# Side-chain replacements in an antibody Fv against ArsR1

The binder covered a largely helical surface of ArsR1, an arsenic resistance transcriptional regulator from Clostridia, where tyrosine, leucine and isoleucine side chains lay among polar and charged ones. All structures and binding effects here were computed, and experiments might show otherwise.

Target: MDRLQELFKILADETRLRILLLLYRKELCVCEISNILQVSQPKVSRHLAKLRDLGYVRDERQGQWIFYHLRIDNQLSKEILEKIISHIQEYPAALKDLERLSEMEKNKRLCERKNL

Starting Fv: VH: EVQLLESGGGLVQPGGSLRLSCAASGFTFSSYEMSWVRQAPGKGLEWVSSISDSGSTTYYADSVKGRFTISRDNSKNTLYLQMNSLRAEDTAVYYCARINLTSSSSTYPLDVWGQGTTVTVSS VL: QAVLTQPASLSASPGASASLTCTLRSGFNIFVFILYWYQQKPGSPPQYLLRYYSDLLKQQGSGVPSRFSGSKDASANAGILLISGLQSEDEADYYCMINYKGILVFGGGTKLTVL

Folding the sequences together gives this model.
Amino acid sequence: MDRLQELFKILADETRLRILLLLYRKELCVCEISNILQVSQPKVSRHLAKLRDLGYVRDERQGQWIFYHLRIDNQLSKEILEKIISHIQEYPAALKDLERLSEMEKNKRLCERKNL
Amino acid sequence: EVQLLESGGGLVQPGGSLRLSCAASGFTFSSYEMSWVRQAPGKGLEWVSSISDSGSTTYYADSVKGRFTISRDNSKNTLYLQMNSLRAEDTAVYYCARINLTSSSSTYPLDVWGQGTTVTVSS
Amino acid sequence: QAVLTQPASLSASPGASASLTCTLRSGFNIFVFILYWYQQKPGSPPQYLLRYYSDLLKQQGSGVPSRFSGSKDASANAGILLISGLQSEDEADYYCMINYKGILVFGGGTKLTVL
């Protein structure tokens, strides 16, 4: 019951939900997430720290950048988030975030990654 | 074991009506959304209509809106398609298909298809 | 309106690989869609193969061999079905599909011939 309640508390915050949805598409650094969401880097960092402490994301250093990626080991949590993704067309704010990520990829505005 | 069986196809004149049925077995029919997909002779797949598990929400392709009505009877495990004002371009094999809600994923493939029933609209 | 375009036909040799493309109309972005793939053999109904959103969200259909896989090409705004180690039984029509706000959109289909 505690793990289930934890999941809903995490998803209830708009910024954390948007971060999780972006990370389903691609691993990202703080500056990239901040740019896409139009949210300050300190605020993004605080949300990522909470997600990391609860075991929803992991960080990995690649050169001078720290990249965050999803690490969800609970099957119910994965299924709930996947369900949200399957309905993403109904949520304009989330679509706009994903379109911004896509534009940054096309224009090579992402932070340098290993195996470049 | 999981089966969908369409019936009710046939030859009909333009402007006529026909009702297709799809009998479901081997799964809890009332828990699944359902679709009709058609295929004209020698052509590709065209989605026709979908209906929610309760029947409360329906969706239609623009080509059939106002002429076709999807419905279901969960007590009889049966999906229906009422086709009115039929046209030559409605000539096709009509498939009943299940939208999967019980996979380990929460996304919606058409995972089970029936054999199809043939509708021919010809003068 | 969302439109998926597939080449009408493709040929490849047994044991080779085939890449089947599914291009989404300009004005829509393939990245925001879950892309579904179906196989249809002559005289039979279609069968679900797999779906692909990203490497973190993909699913193989029941009983579908691992030599079938999905991907996306952002520069072409397209999804790709890769079939490696082609076998004669892979000769079929292949359809891609997306779900746009409850409306299902199929591509026109690609006939794969294995020679």

Residues were numbered sequentially along each chain, not by an antibody scheme. At the start, CDR-L1 lay across target R25, Q89, L95, L98 and S102, while CDR-L2 covered target Y24, R25, E82 and I85. CDR-L3 touched target Q89, and CDR-H3 reached target Q75, E79 and K83. Each mutant was compared with the incumbent, the best design up to that point.

## VL F31N and VL N99D

The predicted verdict on VL F31N with VL N99D was a greatly impaired binder. VL F31 had rested against target R25, while VL N99 in CDR-L3 had only grazed target Q89. The mutant could not be placed reliably on the target, so its contacts offered no explanation.

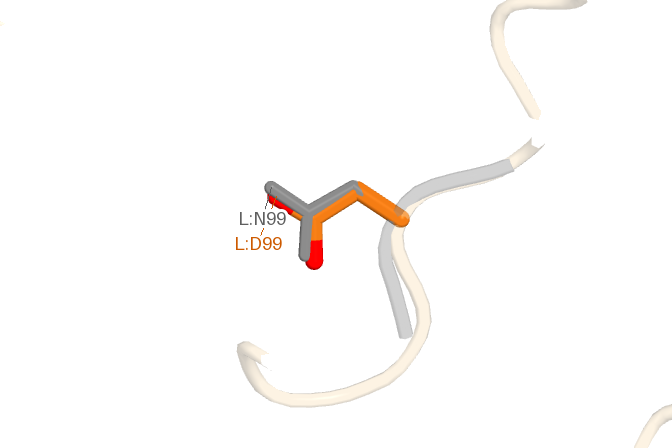
VL N99D overlaid on the earlier pose, with the old side chain gray and the new one orange; target residues, blue in other close-ups, were too distant to draw. Only one of the repeated predictions is pictured each time, with dashes for its possible hydrogen bonds; the text counts only contacts that most of the models share.

## VH S106G and VH Y108E

If tested, VH S106G with VH Y108E was expected to come out level with the incumbent. VH S106 had hydrogen-bonded to the backbone of target E79 and K83, and VH Y108 had both hydrogen-bonded to and leaned on K83. The glycine only brushed target E82, and the glutamate found no lasting partner. These CDR-H3 contacts therefore seemed dispensable. The starting design stayed.

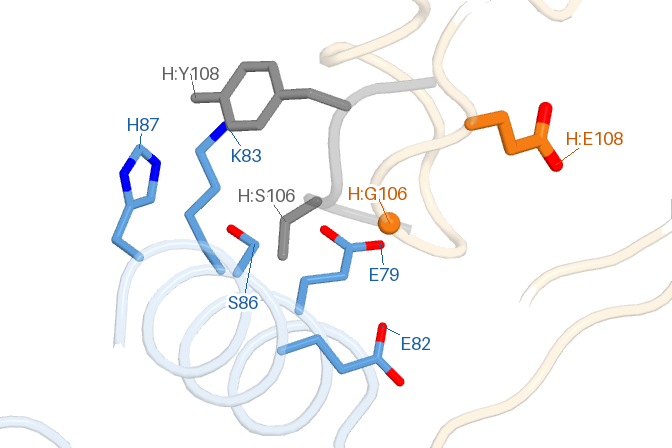
VH S106G and VH Y108E with target E79, E82, K83, S86 and H87.

## VL F33E and VL Y53V

VL F33E with VL Y53V appeared to impair modelled binding severely. VL F33 had lain against target Q89 and VL Y53 against target I85, and no dependable pose emerged without them. Lost aromatic packing was a plausible cause, though either replacement could have been responsible.

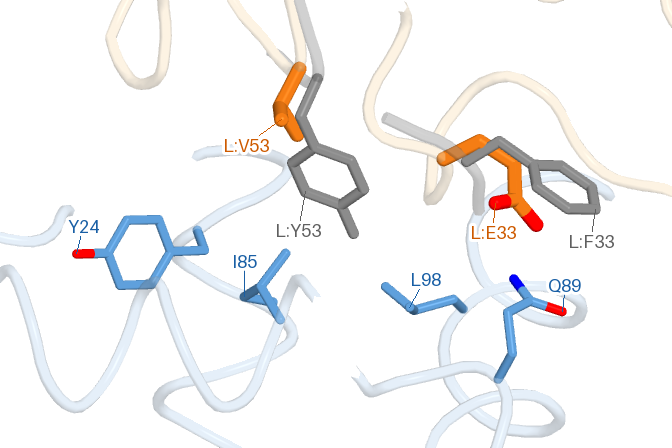
VL Y53V and VL F33E overlaid on the earlier pose, with target Y24, I85, Q89 and L98.

## VH S106T and VL L57I

For VH S106T with VL L57I, the computed verdict was a much poorer binder. VH S106 had bonded to the target backbone, and VL L57 had nestled among target Y24, E82 and I85. The mutant's placement was uncertain. Both replacements added a branch next to the main chain, which might have spoiled the local fit despite the similar chemistry.

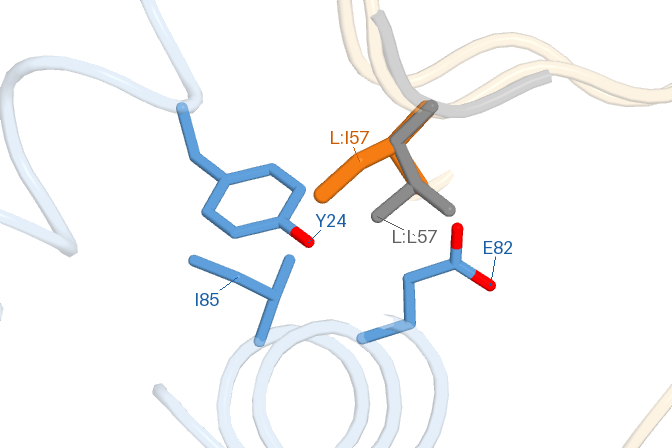
VL L57I with target Y24, E82 and I85.

## VH T107F and VL K101S

VH T107F with VL K101S was predicted to finish far behind the incumbent. VH T107 had only skimmed target E82 and S86, as VL K101 had target Q89. The mutant gave no trustworthy pose, and such light contacts did not explain so large a loss.

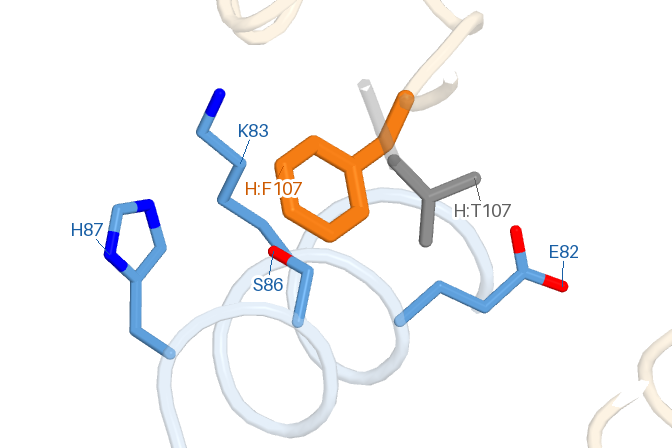
VH T107F overlaid on the earlier pose, with target E82, K83, S86 and H87.

## VH S105T

VH S105T appeared to leave predicted binding about the same. The serine had grazed target E82, the threonine made no persistent contact, and neighbouring VH S106 lost its hydrogen bond to the backbone of target E79. That bond again seemed to matter little. The replacement was not kept.

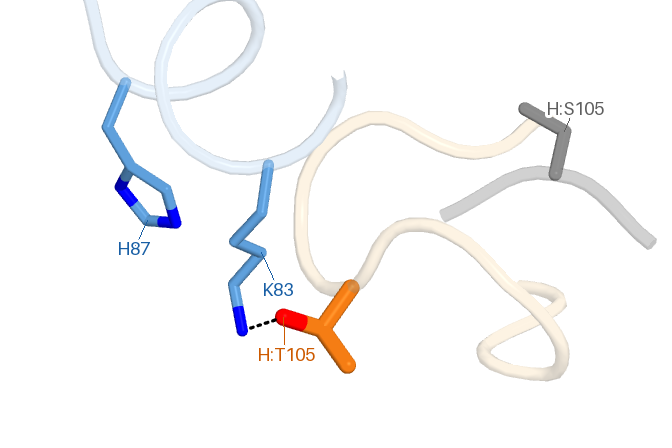
VH S105T with target K83 and H87, the old binder overlaid on the new pose.

## VL F31D and VL L56M

The predicted verdict on VL F31D with VL L56M was an improved binder, and it became the incumbent. VL D31 kept the packing against target R25 and added a salt bridge to it, plus a hydrogen bond to target S102, despite the like charge of target E105 nearby. The longer, flexible VL M56 retained target Y24 and reached target L70.

Elsewhere, VL Y53 gained contact with target R25, and VH S106 lost its bond to the backbone of target E79. Charge pairing and wider nonpolar contact could both have helped, but their shares were not separable.

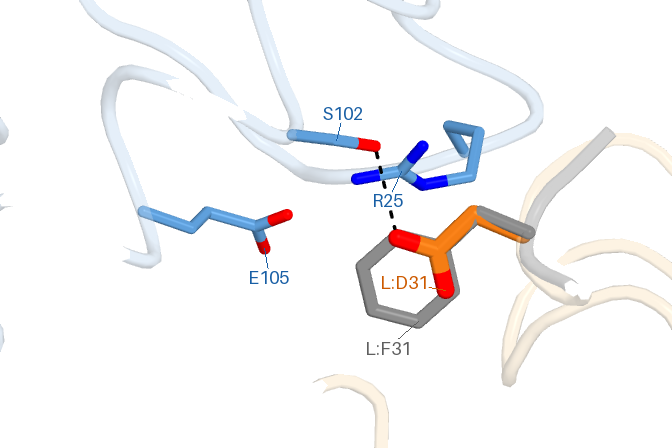
VL F31D with target R25, S102 and E105.

## VH S104T

VH S104T was expected to test level with the new incumbent and was not carried forward. Neither the incumbent's serine nor the threonine held a stable target contact, which probably left the extra methyl group with little to affect.

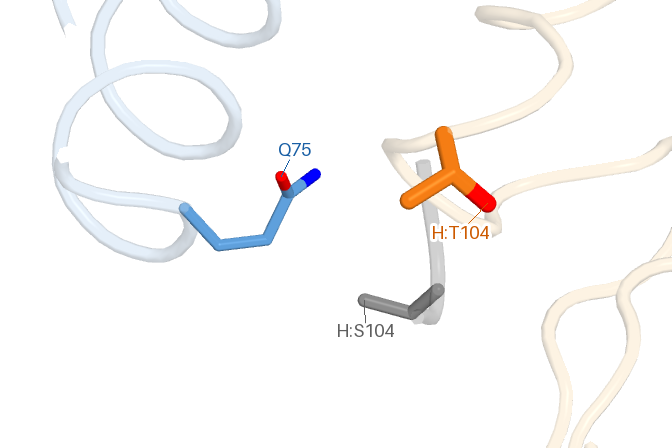
VH S104T with target Q75, the old binder overlaid on the new pose.

## VL D31L and VL L57D

VL D31L with VL L57D appeared to weaken computed binding greatly, and no reliable pose was found. Leucine could not reproduce the salt bridge from VL D31 to target R25 or its hydrogen bond to target S102. In the old pose, VL D57 would have put a negative charge beside target E82 and against target Y24 and I85. Either mismatch might have sufficed.

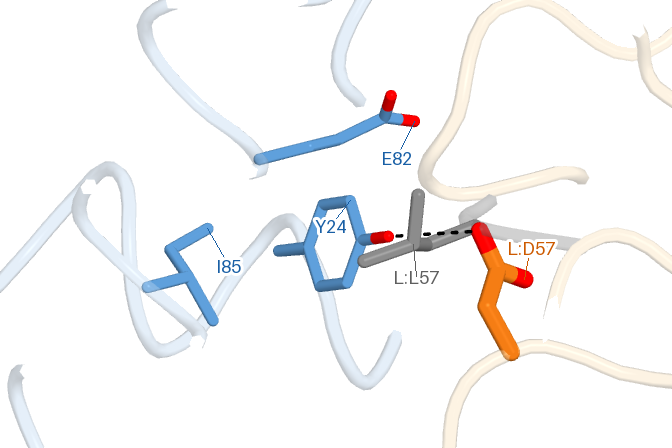
VL L57D with target Y24, E82 and I85.

## VH S103A

For VH S103A, the modelled verdict was an equivalent binder, so the incumbent stayed. The serine had no consistent target partner, and the alanine only brushed target E79, suggesting that the hydroxyl contributed little.

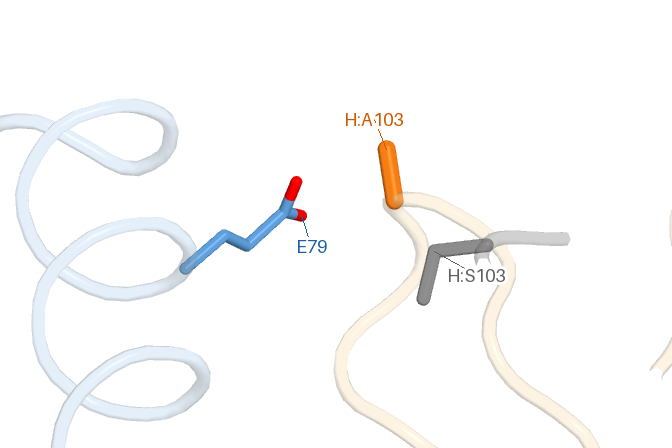
VH S103A with target E79, the old binder overlaid on the new pose.

## VL M56W and VL N99L

VL M56W with VL N99L was predicted to come out ahead of the incumbent, and both replacements were kept. VL W56 preserved the contacts with target Y24 and L70 and added target H69 on the strand. VL L99 just reached target S86, where the asparagine had made no lasting contact, and VL K101 lost its packing against target Q89. The broad indole ring seemed the likelier source of the gain, although it was not tried alone.

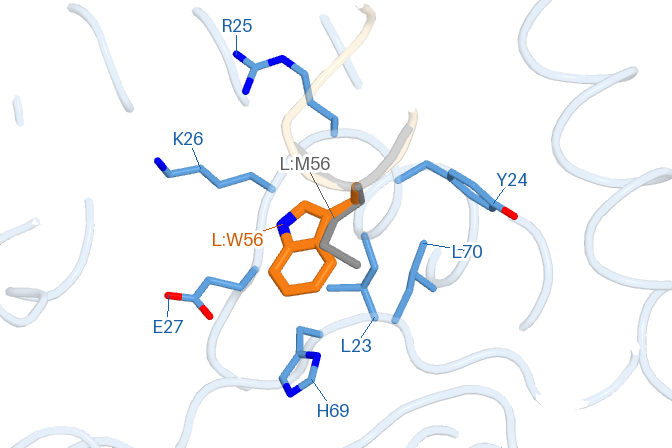
VL M56W with target L23 through E27, H69 and L70.

## VH S104T and VL W56L

VH S104T with VL W56L appeared to impair predicted binding sharply. VL L56 retained target Y24 but gave up H69 and L70. VH S104 had settled against target E79 in this incumbent, whereas threonine scarcely reached it. Since VH S104T alone had been neutral in an earlier background, the lost tryptophan was the more probable cause.

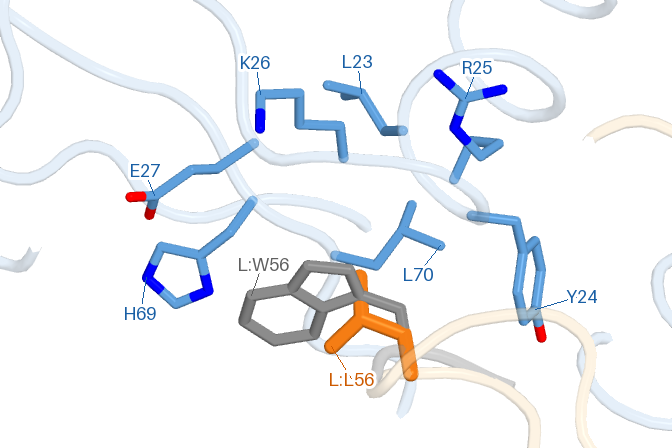
VL W56L with target L23 through E27, H69 and L70.

## VL V32H

The computed verdict on VL V32H was an improved binder, which became the incumbent. Histidine kept the hydrogen bond from its own backbone to target Q89 and the packing against target L95 and L98, while extending to target E99. This lone replacement earned the credit, probably because the larger, polar ring covered more of the helix and suited its acidic edge.

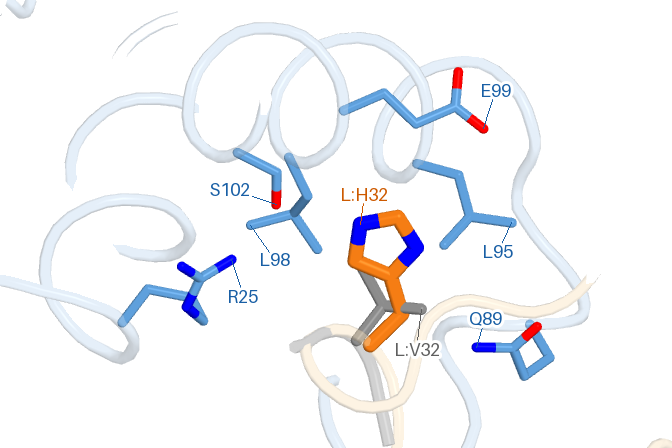
VL V32H with target R25, Q89, L95, L98, E99 and S102.

## VL F33H

If tested, VL F33H was expected to fall far behind the incumbent. Phenylalanine had rested on target Q89. With histidine the pose shifted, the new ring only grazed target Q64, and VL N29 lost its hydrogen bond to target S102. A smaller, more polar ring apparently could not hold CDR-L1 in place.

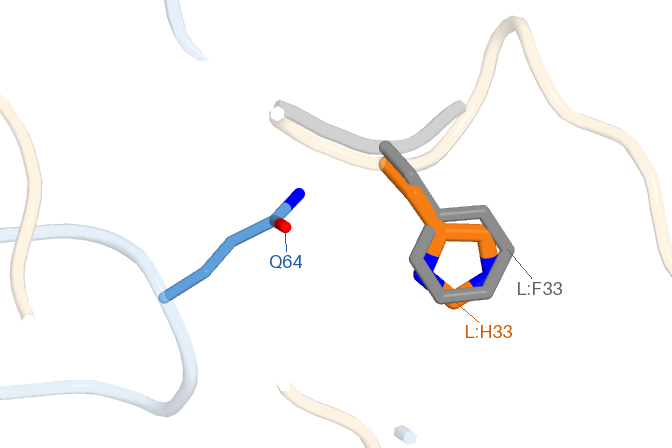
VL F33H with target Q64, the old binder overlaid on the new pose.

## VL H32R and VL W56V

VL H32R with VL W56V appeared to damage modelled binding heavily. In the incumbent, VL H32 had covered target L95, L98 and E99, and VL W56 had lain against target Y24, K26 and H69. No credible pose remained. Valine was probably too small for its patch, and arginine may have fitted poorly, but neither effect was isolated.

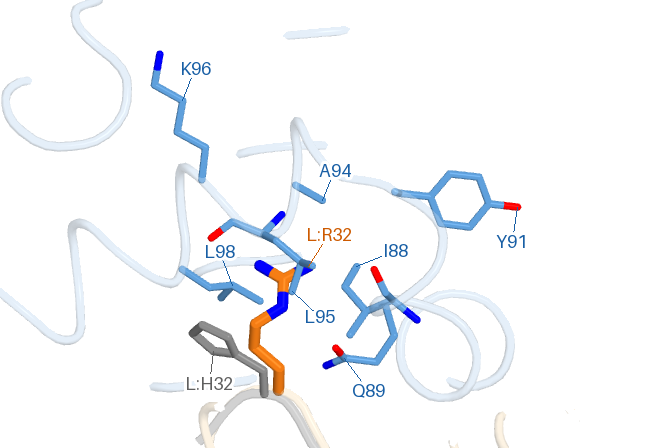
VL H32R overlaid on the earlier pose, with target residues including Q89, L95, K96 and L98.

## VH S104E and VL F33T

For VH S104E with VL F33T, the predicted verdict was an impaired binder. VH E104 traded packing against target E79 for a hydrogen bond from its backbone to target Q75. VL T33 hardly reached target Q89, and VL N29 again lost its bond to target S102. The resemblance to VL F33H suggested, without proving, that the missing phenylalanine was responsible.

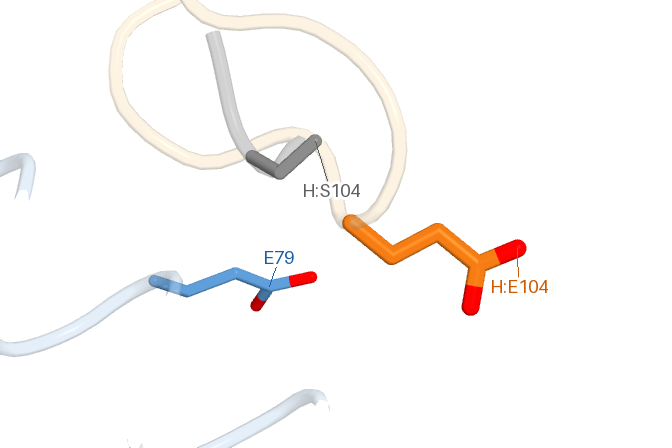
VH S104E with target E79, the old binder overlaid on the new pose.

## The final design and what the predictions favored

The best design carried VL F31D, V32H, L56W and N99L, with VH unchanged, and was predicted to bind far better than the start.

Final Fv: VH: EVQLLESGGGLVQPGGSLRLSCAASGFTFSSYEMSWVRQAPGKGLEWVSSISDSGSTTYYADSVKGRFTISRDNSKNTLYLQMNSLRAEDTAVYYCARINLTSSSSTYPLDVWGQGTTVTVSS VL: QAVLTQPASLSASPGASASLTCTLRSGFNIDHFILYWYQQKPGSPPQYLLRYYSDWLKQQGSGVPSRFSGSKDASANAGILLISGLQSEDEADYYCMILYKGILVFGGGTKLTVL

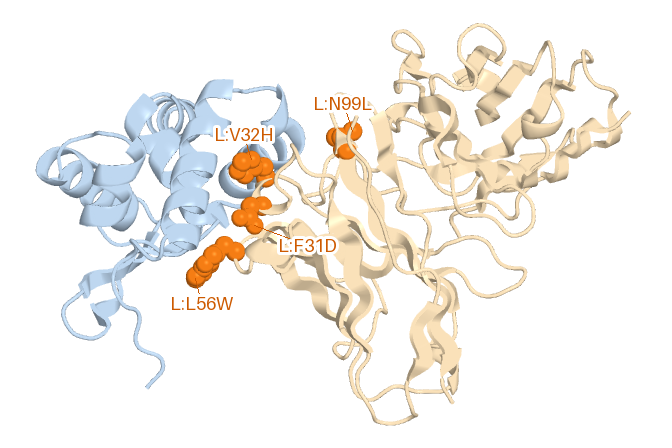
The final complex, with the target pale blue, the binder pale orange and side chains that differ from the start as orange spheres.

VL carried nearly all of this confidently modelled interface. The predictions favored a short acid at VL 31 facing target R25 and S102, histidine at VL 32 over target L95, L98 and E99, and phenylalanine at VL 33 against target Q89. In CDR-L2 they favored a large aromatic at VL 56 spanning target Y24 and H69, with VL Y53 and L57 retained around target Y24 and I85. Among these positions, only VL 32 and 33 were varied alone. Further contacts included hydrogen bonds from VL N29 to target S102 and from VL S54 to the backbone of target Y24, and a salt bridge from framework VL R51 to target E82.

Replacements confined to CDR-H3 made little predicted difference. The predictions argued against smaller or polar residues at VL 33 and, on the evidence of paired replacements, against shrinking VL 53 or 56, removing the acid at VL 31, or reshaping or charging VL 57.